# Shaping a minibinder against a Bacillales DUF1722 protein

An arginine projects from a helix of the target, a DUF1722 domain-containing protein from Bacillales, toward a cluster of aspartates on a 67-residue minibinder. Around it, the site mixes charged side chains with tyrosines and small hydrophobic patches.

Target sequence: MKERGLVEKLWREEKYHVLLHSQQYYNDIRQRLKTNISLTELEQLIHQALLLSPSTGSVINAYDHMWGYFKTLATEEEKRKAQDLKQRHVADAIPYSTLLHYLAILADKYHVSYLQQSKVLKK

Starting binder: QRSARDEAIDRGMRFFDENLGASASDDDRERFERQLRRAYDRAAEGGRGAFFLYMDVLDDFIPALSQ

Predicted complex (target, then binder):
């Protein structure tokens, strides 16, 4: 597989994982991808991003991005649950892993392959 | 024979159809295609690579579905 294909695969799999940890790294990598970043450079930036601890803000931002895939598919009950889980996490009542687990369930239910391949939802 | 532009647009539209197409409106699809074509043309004008443009457009598009 050519290096550009490997870069694409890696970013497709890691981008929401990076977003969960750092909006700043997510944005920086998006810009660098426009300049033909190498696989080694991408791996290093992802590694650096994942060393940072997620904040409540970065978690909610990543959750909302991924929720967008389900907005037009989800039942009213699923929409209410998605909002309830988000509110409970903001209130520090549940860990972010509970939000991610729910997204993984929805990705499997609705066969959203892009999210099924995302490492952030694989446990 | 297809141009690099046509290939890039087709790649992005296949991605859209596979991951958002089941319940996306025709308007959503047209809007995504327009954004994808604009992004490609801006990259081409600047002499920059058009690498992974559909993922970049998607990252801006998905949050906008909240509107």
């Amino acid at each position: 597989m050519k290096e550009r294909g490997l870069v694409e695969k890696l970013w497709r799999e890691e981008k929401y994982h990076v977003l969960l940890h750092s909006q700043q790294y997510y944005n920086d990598i998006r810009q660098r991808l426009k300049t033909n970043i190498s696989l080694t450079e991408l791996e290093q930036l992802i590694h650096q991003a994942l060393l940072l601890s997620p904040s409540t803000g970065s978690v909610i931002n990543a959750y909302d991005h991924m929720w967008g895939y389900f907005k037009t598919l989800a039942t009213e009950e699923e929409k209410r649950k998605a909002q309830d889980l988000k509110q409970r996490h903001v209130a520090d009542a549940i860990p972010y892993s509970t939000l991610l687990h729910y997204l993984a369930i929805l990705a499997d239910k609705y066969h959203v392959s892009y999210l099924q391949q995302s490492k952030v939802l694989k446990k | 024979q297809r141009s690099a532009r046509d290939e890039a647009i087709d790649r992005g539209m296949r991605f859209f159809d596979e991951n958002l197409g089941a319940s996306a409106s025709d308007d959503d699809r047209e809007r995504f295609e327009r954004q994808l074509r604009r992004a490609y043309d801006r990259a081409a004008e600047g002499g920059r690579g058009a690498f992974f443009l559909y993922m970049d457009v998607l990252d801006d598009f998905i949050p906008a579905l909240s509107q």

Every structure here is modelled, and every verdict on binding is a prediction, not a measurement. Each design is compared with the parent sequence, the best one up to that point. Residues belong to the binder unless marked as the target's.

## Helix 2, the following loop and helix 3

A43, in helix 2, has no steady target contact. Does A to W at position 43 predict a stronger binder, a weaker binder or no change?

Result: A stronger predicted binder, which becomes the parent sequence. W43 rests against target K34, probably because its broad ring reaches a lysine that alanine cannot.

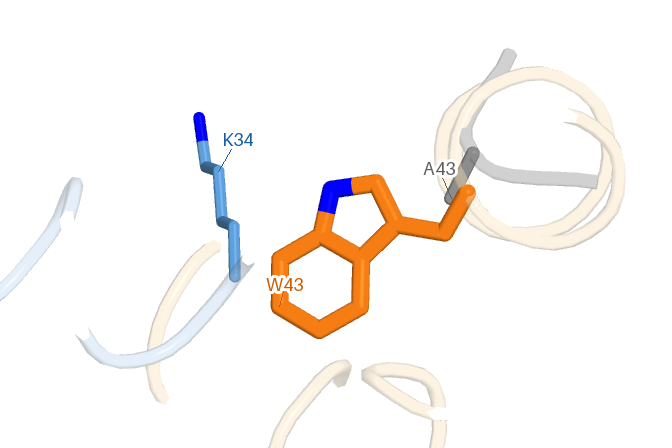
A to W at position 43 beside target K34, with the old side chain gray, the new one orange and target residues blue. Here and below, any dashes link polar atoms that lie close in one sampled model; the text follows the consensus of the predictions, so the two can differ.

Loop residue F51 touches target R4, G5 and E8, while I62 in helix 3 touches target H65 and Y69. Is F to Y at position 51, with I to A at position 62, deleterious?

Result: Yes, severely so in the prediction. The binder cannot be placed reliably. Alanine may leave a gap beside target Y69, but the mutations cannot be judged separately.

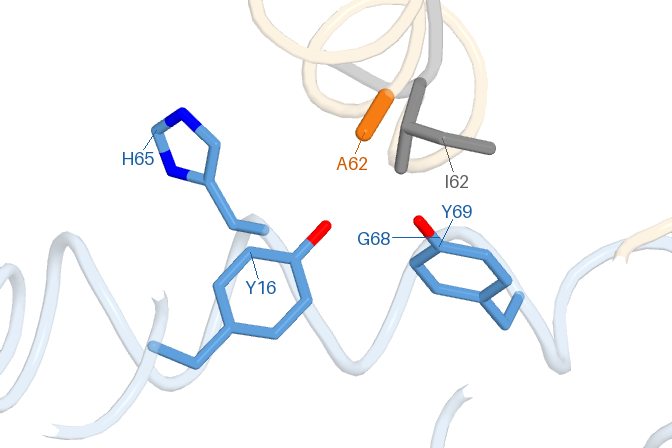
I to A at position 62, with target Y16, H65, G68 and Y69.

Loop residues G49 and A50 make no lasting target contact. Is G to V at position 49, with A to V at position 50, an upgrade or a downgrade?

Result: A predicted upgrade, and both mutations carry forward. V49 lies against target K34, T35 and N36 and forms a backbone-to-backbone hydrogen bond with that lysine, which R48 now also touches despite their like charges. V50 stays unengaged, so the contacts point toward V49, although V50 could help shape the loop.

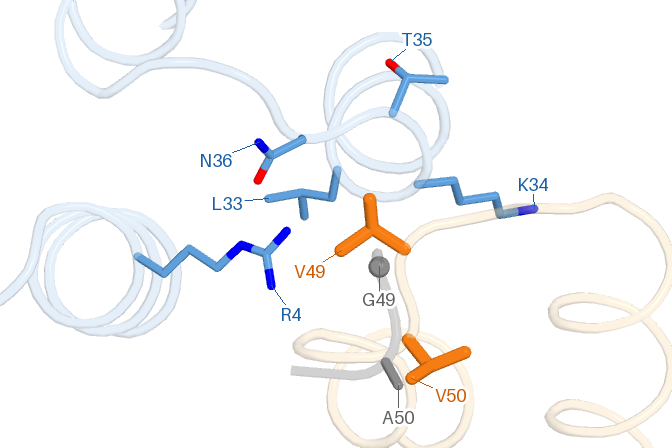
G to V at position 49 and A to V at position 50, with target R4, L33, K34, T35 and N36.

W43 leans on target K34, and D56 in helix 3 holds target R30 through a salt bridge and a backbone hydrogen bond. Where does W to Y at position 43, with D to V at position 56, belong: stronger, weaker or unchanged?

Result: Predicted binding is far weaker. Y43 still touches target K34 and V56 keeps the backbone bond, but the salt bridge disappears, as does V49's hydrogen bond. Either loss could contribute.

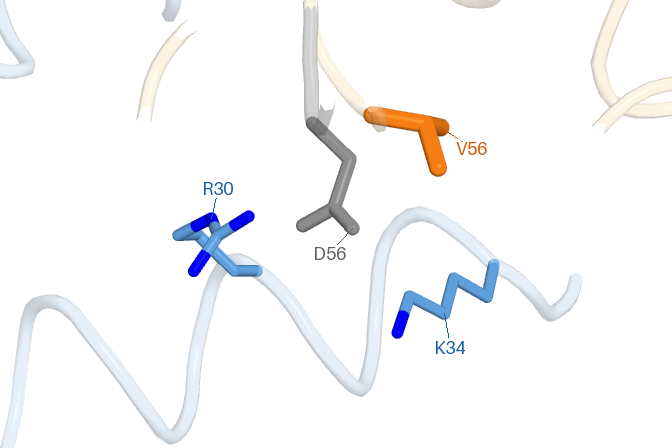
D to V at position 56, with target R30 and K34.

M55, in helix 3, nestles against target E8, W11 and R12. Is M to D at position 55 deleterious?

Result: Yes, the predicted harm is large. D55 gains a salt bridge to target R12 and a hydrogen bond to target Y114, but the binder shifts and R11 loses its salt bridge to target E8. A short, charged side chain seems a poor substitute for methionine's long, nonpolar one.

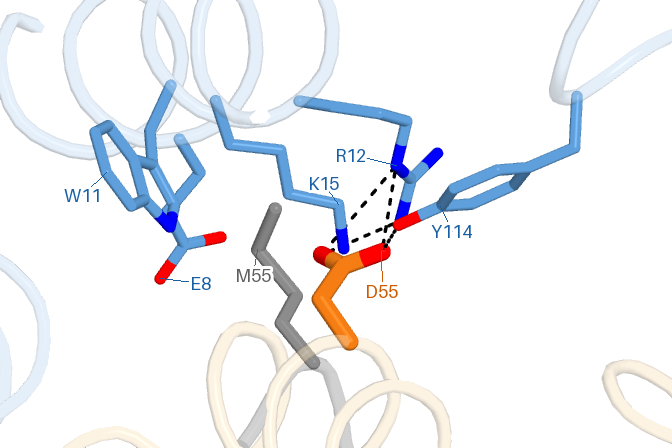
M to D at position 55, with target E8, W11, R12, K15 and Y114.

W43 contacts target K34, and I62 now sits against target G68 and Y69. Is W to R at position 43, with I to V at position 62, an upgrade or a downgrade?

Result: A steep predicted downgrade, with no dependable model of the complex. Arginine might repel the target lysine, and valine offers less surface, but neither explanation can be checked against contacts.

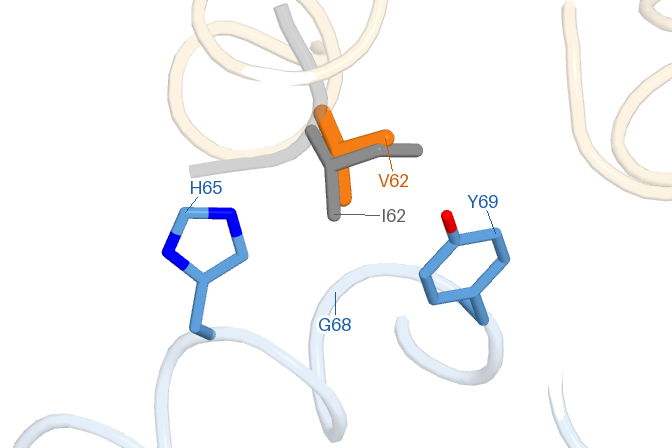
I to V at position 62, with target H65, G68 and Y69.

## The loop's phenylalanines

F52 lies among target R4, V7, E8 and L33. Does F to Q at position 52 make binding stronger, weaker or no different?

Result: Far weaker by prediction, and no convincing bound arrangement emerges. The target's valine and leucine probably need a hydrophobic partner, which polar glutamine is not.

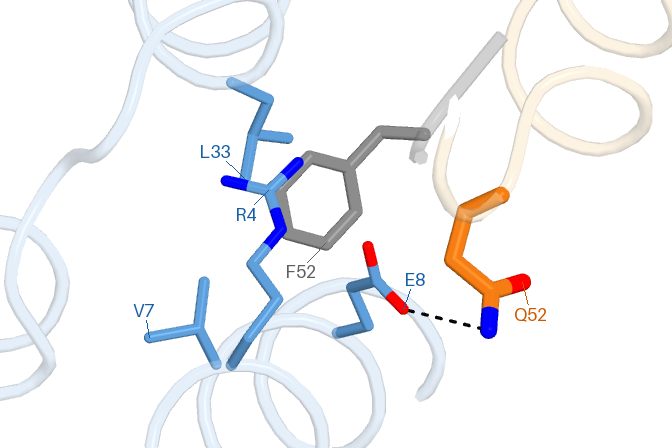
F to Q at position 52, with target R4, V7, E8 and L33.

L20, in helix 1, touches target Y69, and F51 touches target R4 and E8. Is L to A at position 20, with F to D at position 51, deleterious?

Result: Yes, predicted binding falls. A20 loses steady contact, and D51 brings its negative charge close to target E8. Both lost packing and repulsion are plausible causes.

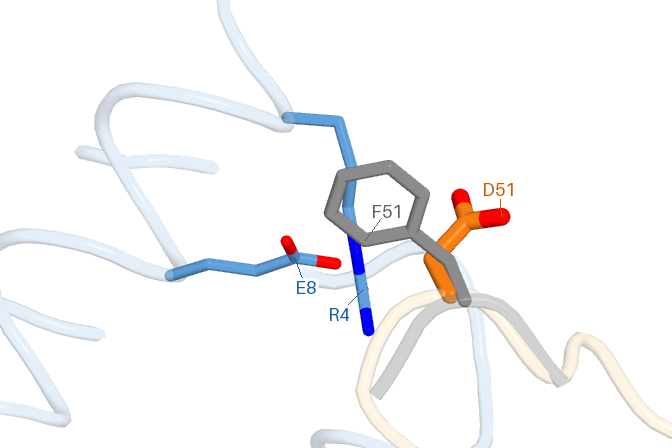
F to D at position 51, with target R4 and E8.

R42, in helix 2, has no regular target partner, whereas F52 meets target R4, V7, E8 and L33. Is R to K at position 42, with F to L at position 52, an upgrade or a downgrade?

Result: A predicted downgrade. L52 reaches target E8 and L33 but misses target R4 and V7. Leucine may be too small for this patch, though an effect of K42 is not excluded.

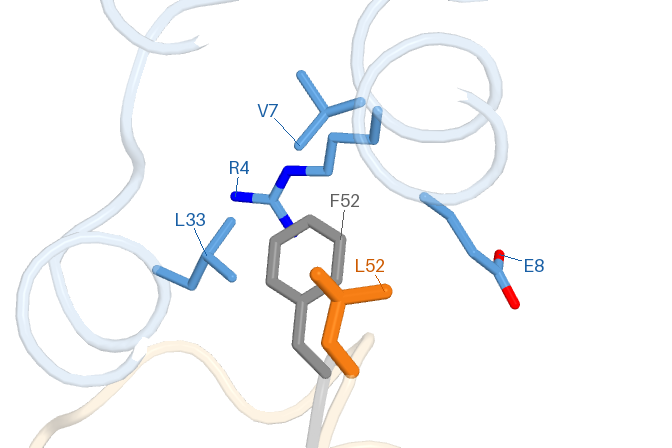
F to L at position 52, with target R4, V7, E8 and L33.

## The C-terminal tail and helix 1

In the tail, L65 grazes target G68, and S66 touches and hydrogen-bonds to target K71. How does L to R at position 65, with S to A at position 66, sort: stronger, weaker or unchanged?

Result: Stronger in the prediction, and both mutations join the parent sequence. R65 hydrogen-bonds to target T72 and the backbone of target G68 and Y69. The backbones of R65 and P63 bond to target K71, which A66 only brushes. Arginine's reach and hydrogen-bond donors likely suit this polar edge, although neither mutation is tested alone.

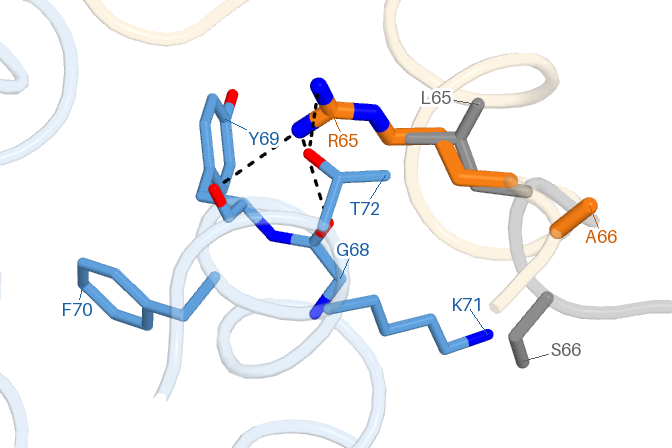
L to R at position 65 and S to A at position 66, with target G68, Y69, F70, K71 and T72.

F15, in helix 1, rests on target Y114. Is F to L at position 15 deleterious?

Result: No, it is predicted to be about neutral, and the parent sequence keeps F15. L15 merely skims target E8, suggesting that the aromatic contact contributes little.

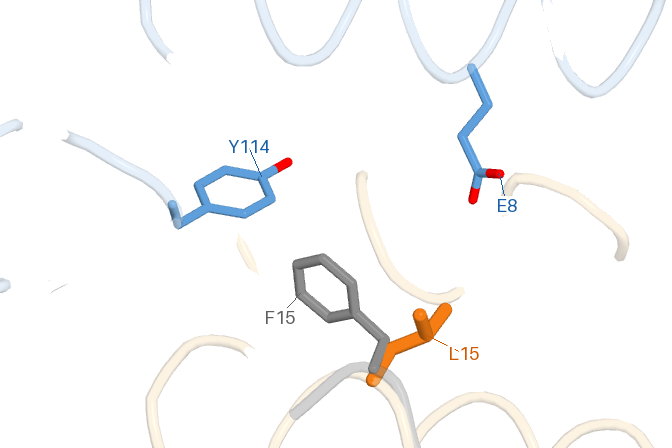
F to L at position 15, with target E8 and Y114.

## Across the loop and helix 3

F51 lies against target R4 and E8. Is F to D at position 51, on its own, an upgrade or a downgrade?

Result: A predicted downgrade. D51 forms a salt bridge with target R4, but V49 leaves target N36 and P63 loses its bond to target K71. Here the charge pair apparently fails to replace the ring's packing.

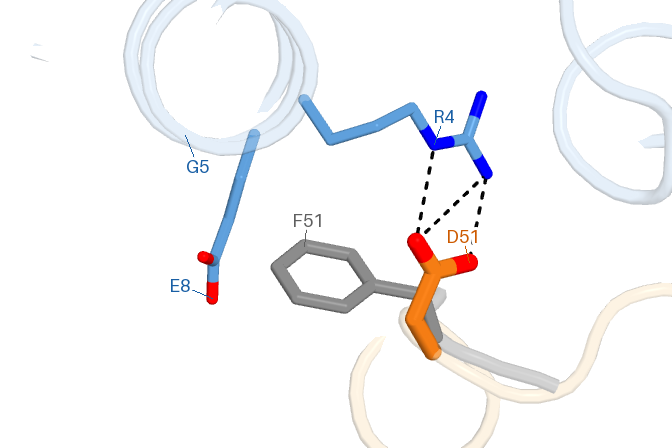
F to D at position 51, with target R4, G5 and E8.

D6, in helix 1, has no steady target contact, while I62 meets target G68 and Y69. Is D to E at position 6, with I to V at position 62, stronger, weaker or unchanged?

Result: A weaker predicted binder. V62 keeps the same partners, but R65 loses its hydrogen bonds to target G68 and K71. Isoleucine's extra bulk may help position the tail, though E6, still off the interface, could also matter.

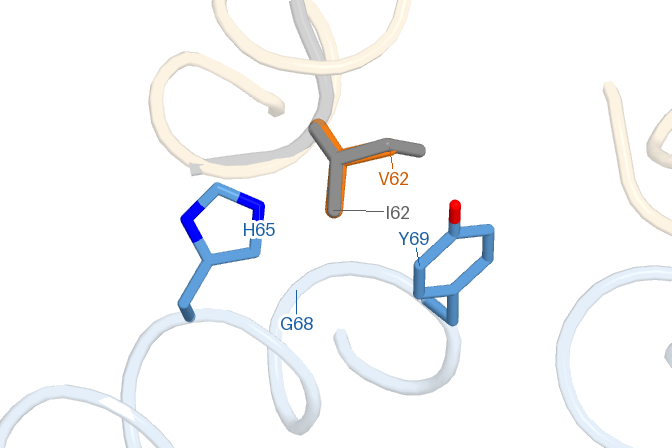
I to V at position 62, with target H65, G68 and Y69.

M55 fits against target E8, W11 and R12. Is M to L at position 55 deleterious?

Result: Yes, modelled binding weakens. L55 retains target E8 and R12 but loses target W11. Reaching that ring probably takes methionine's longer, unbranched chain.

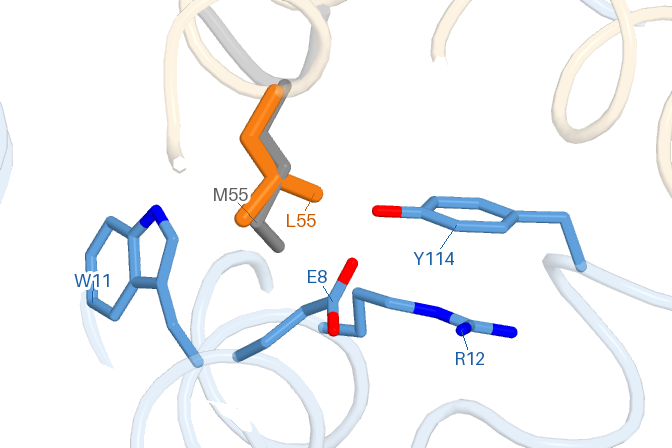
M to L at position 55, with target E8, W11, R12 and Y114.

P63, late in helix 3, touches target H65 and makes a backbone hydrogen bond to target K71. Is P to K at position 63 an upgrade or a downgrade?

Result: A large predicted downgrade. K63 still touches target H65, but the bond to target K71 passes to Q67, and D59 no longer nestles against target Y26 and R30. Proline's rigidity may set a backbone shape that its neighbours depend on.

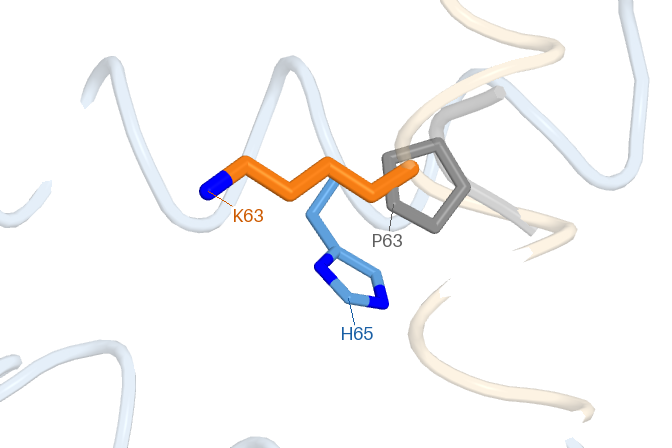
P to K at position 63, with target H65.

Loop residue R48 leans on target K34, and F51 on target R4 and E8. Which bin fits R to L at position 48, with F to D at position 51: stronger, weaker or no change?

Result: Essentially no predicted change, so the parent sequence stays. L48 keeps contact with target K34, while D51 both presses against target R4 and forms a salt bridge with it. Since D51 alone is unfavorable, L48 appears to compensate, perhaps by removing a positive charge beside the lysine.

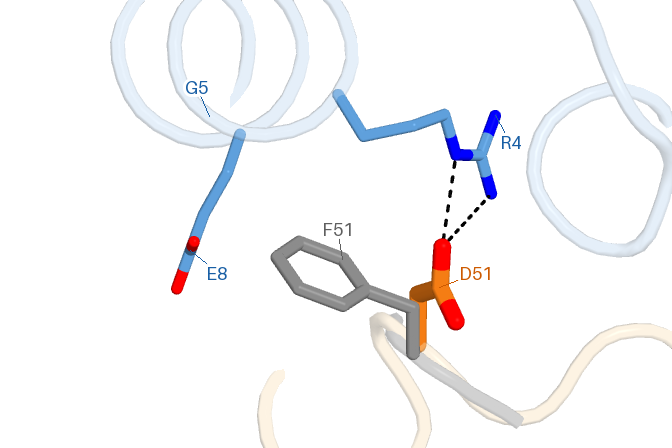
F to D at position 51, with target R4, G5 and E8.

R31, in helix 2, lacks a steady target partner, and F51 contacts target R4 and E8. Is R to E at position 31, with F to D at position 51, deleterious?

Result: Yes, binding is expected to weaken. E31 gains no contact, and the interface changes match those of D51 alone, making the lost ring the likely cause.

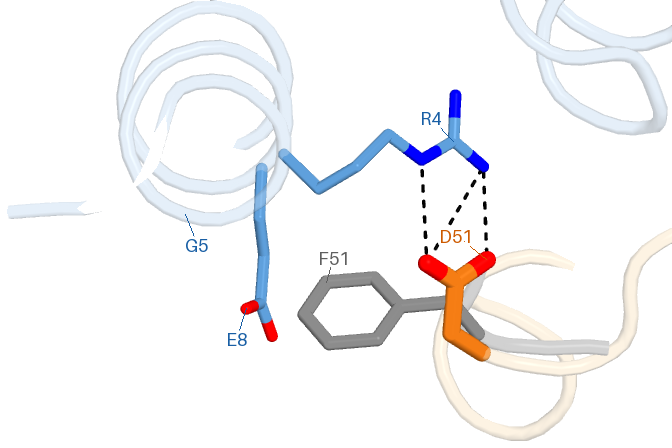
F to D at position 51, with target R4, G5 and E8.

In helix 3, M55 touches target E8, W11 and R12, and L58 touches target Y114. Is M to L at position 55, with L to M at position 58, an upgrade or a downgrade?

Result: A computed downgrade. L55 keeps only target E8, and M58 trades target Y114 for a glancing contact with target Y69. F15 now reaches target R12, but that seems insufficient to offset the thinner packing.

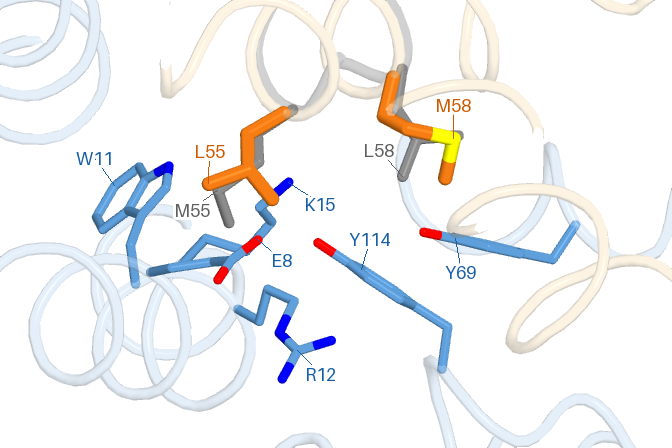
M to L at position 55 and L to M at position 58, with target E8, W11, R12, K15, Y69 and Y114.

R11, in helix 1, pairs with target E8, while D59 in helix 3 forms salt bridges with target K15 and R30 and a hydrogen bond with target Y26. Is R to N at position 11, with D to N at position 59, stronger, weaker or unchanged?

Result: Far weaker in the prediction, with no trustworthy placement of the binder. Neutral asparagine cannot form salt bridges, which plausibly explains the drop, but each mutation's share is unknown.

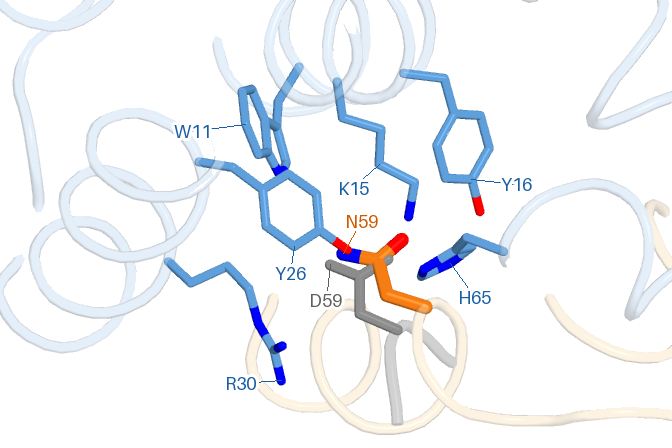
D to N at position 59, laid onto the parent sequence's pose, with target W11, K15, Y16, Y26, R30 and H65.

## The whole interface

The best design carries W43, V49, V50, R65 and A66, and is predicted to bind far better than the starting binder.

Final binder: QRSARDEAIDRGMRFFDENLGASASDDDRERFERQLRRAYDRWAEGGRVVFFLYMDVLDDFIPARAQ

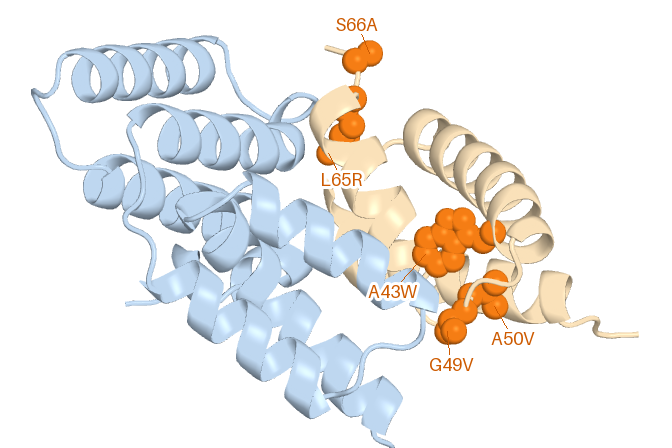
The final complex, with the target pale blue, the binder pale orange and side chains that differ from the start as orange spheres.

What does this target want from a binder? The predictions favor well-fitted hydrophobic side chains: phenylalanine at 52 against target V7 and L33, phenylalanine at 51 along target R4 and E8, and methionine at 55 reaching target W11. They also favor proline at 63.

Evidence from paired mutations supports isoleucine at 62 and complementary charges, with D56 and D59 facing target R30, and R11 facing target E8. At the edges, the predictions favor tryptophan at 43 and the V49 and V50 pair near target K34, plus R65 with A66 for hydrogen bonding along target G68 to T72.

They disfavor shrinking the hydrophobic side chains at 52, 55 and 62, making 52 or 55 polar, and removing the charge pairs. A new salt bridge at 51 or 55 does not by itself repay the packing it replaces in these models.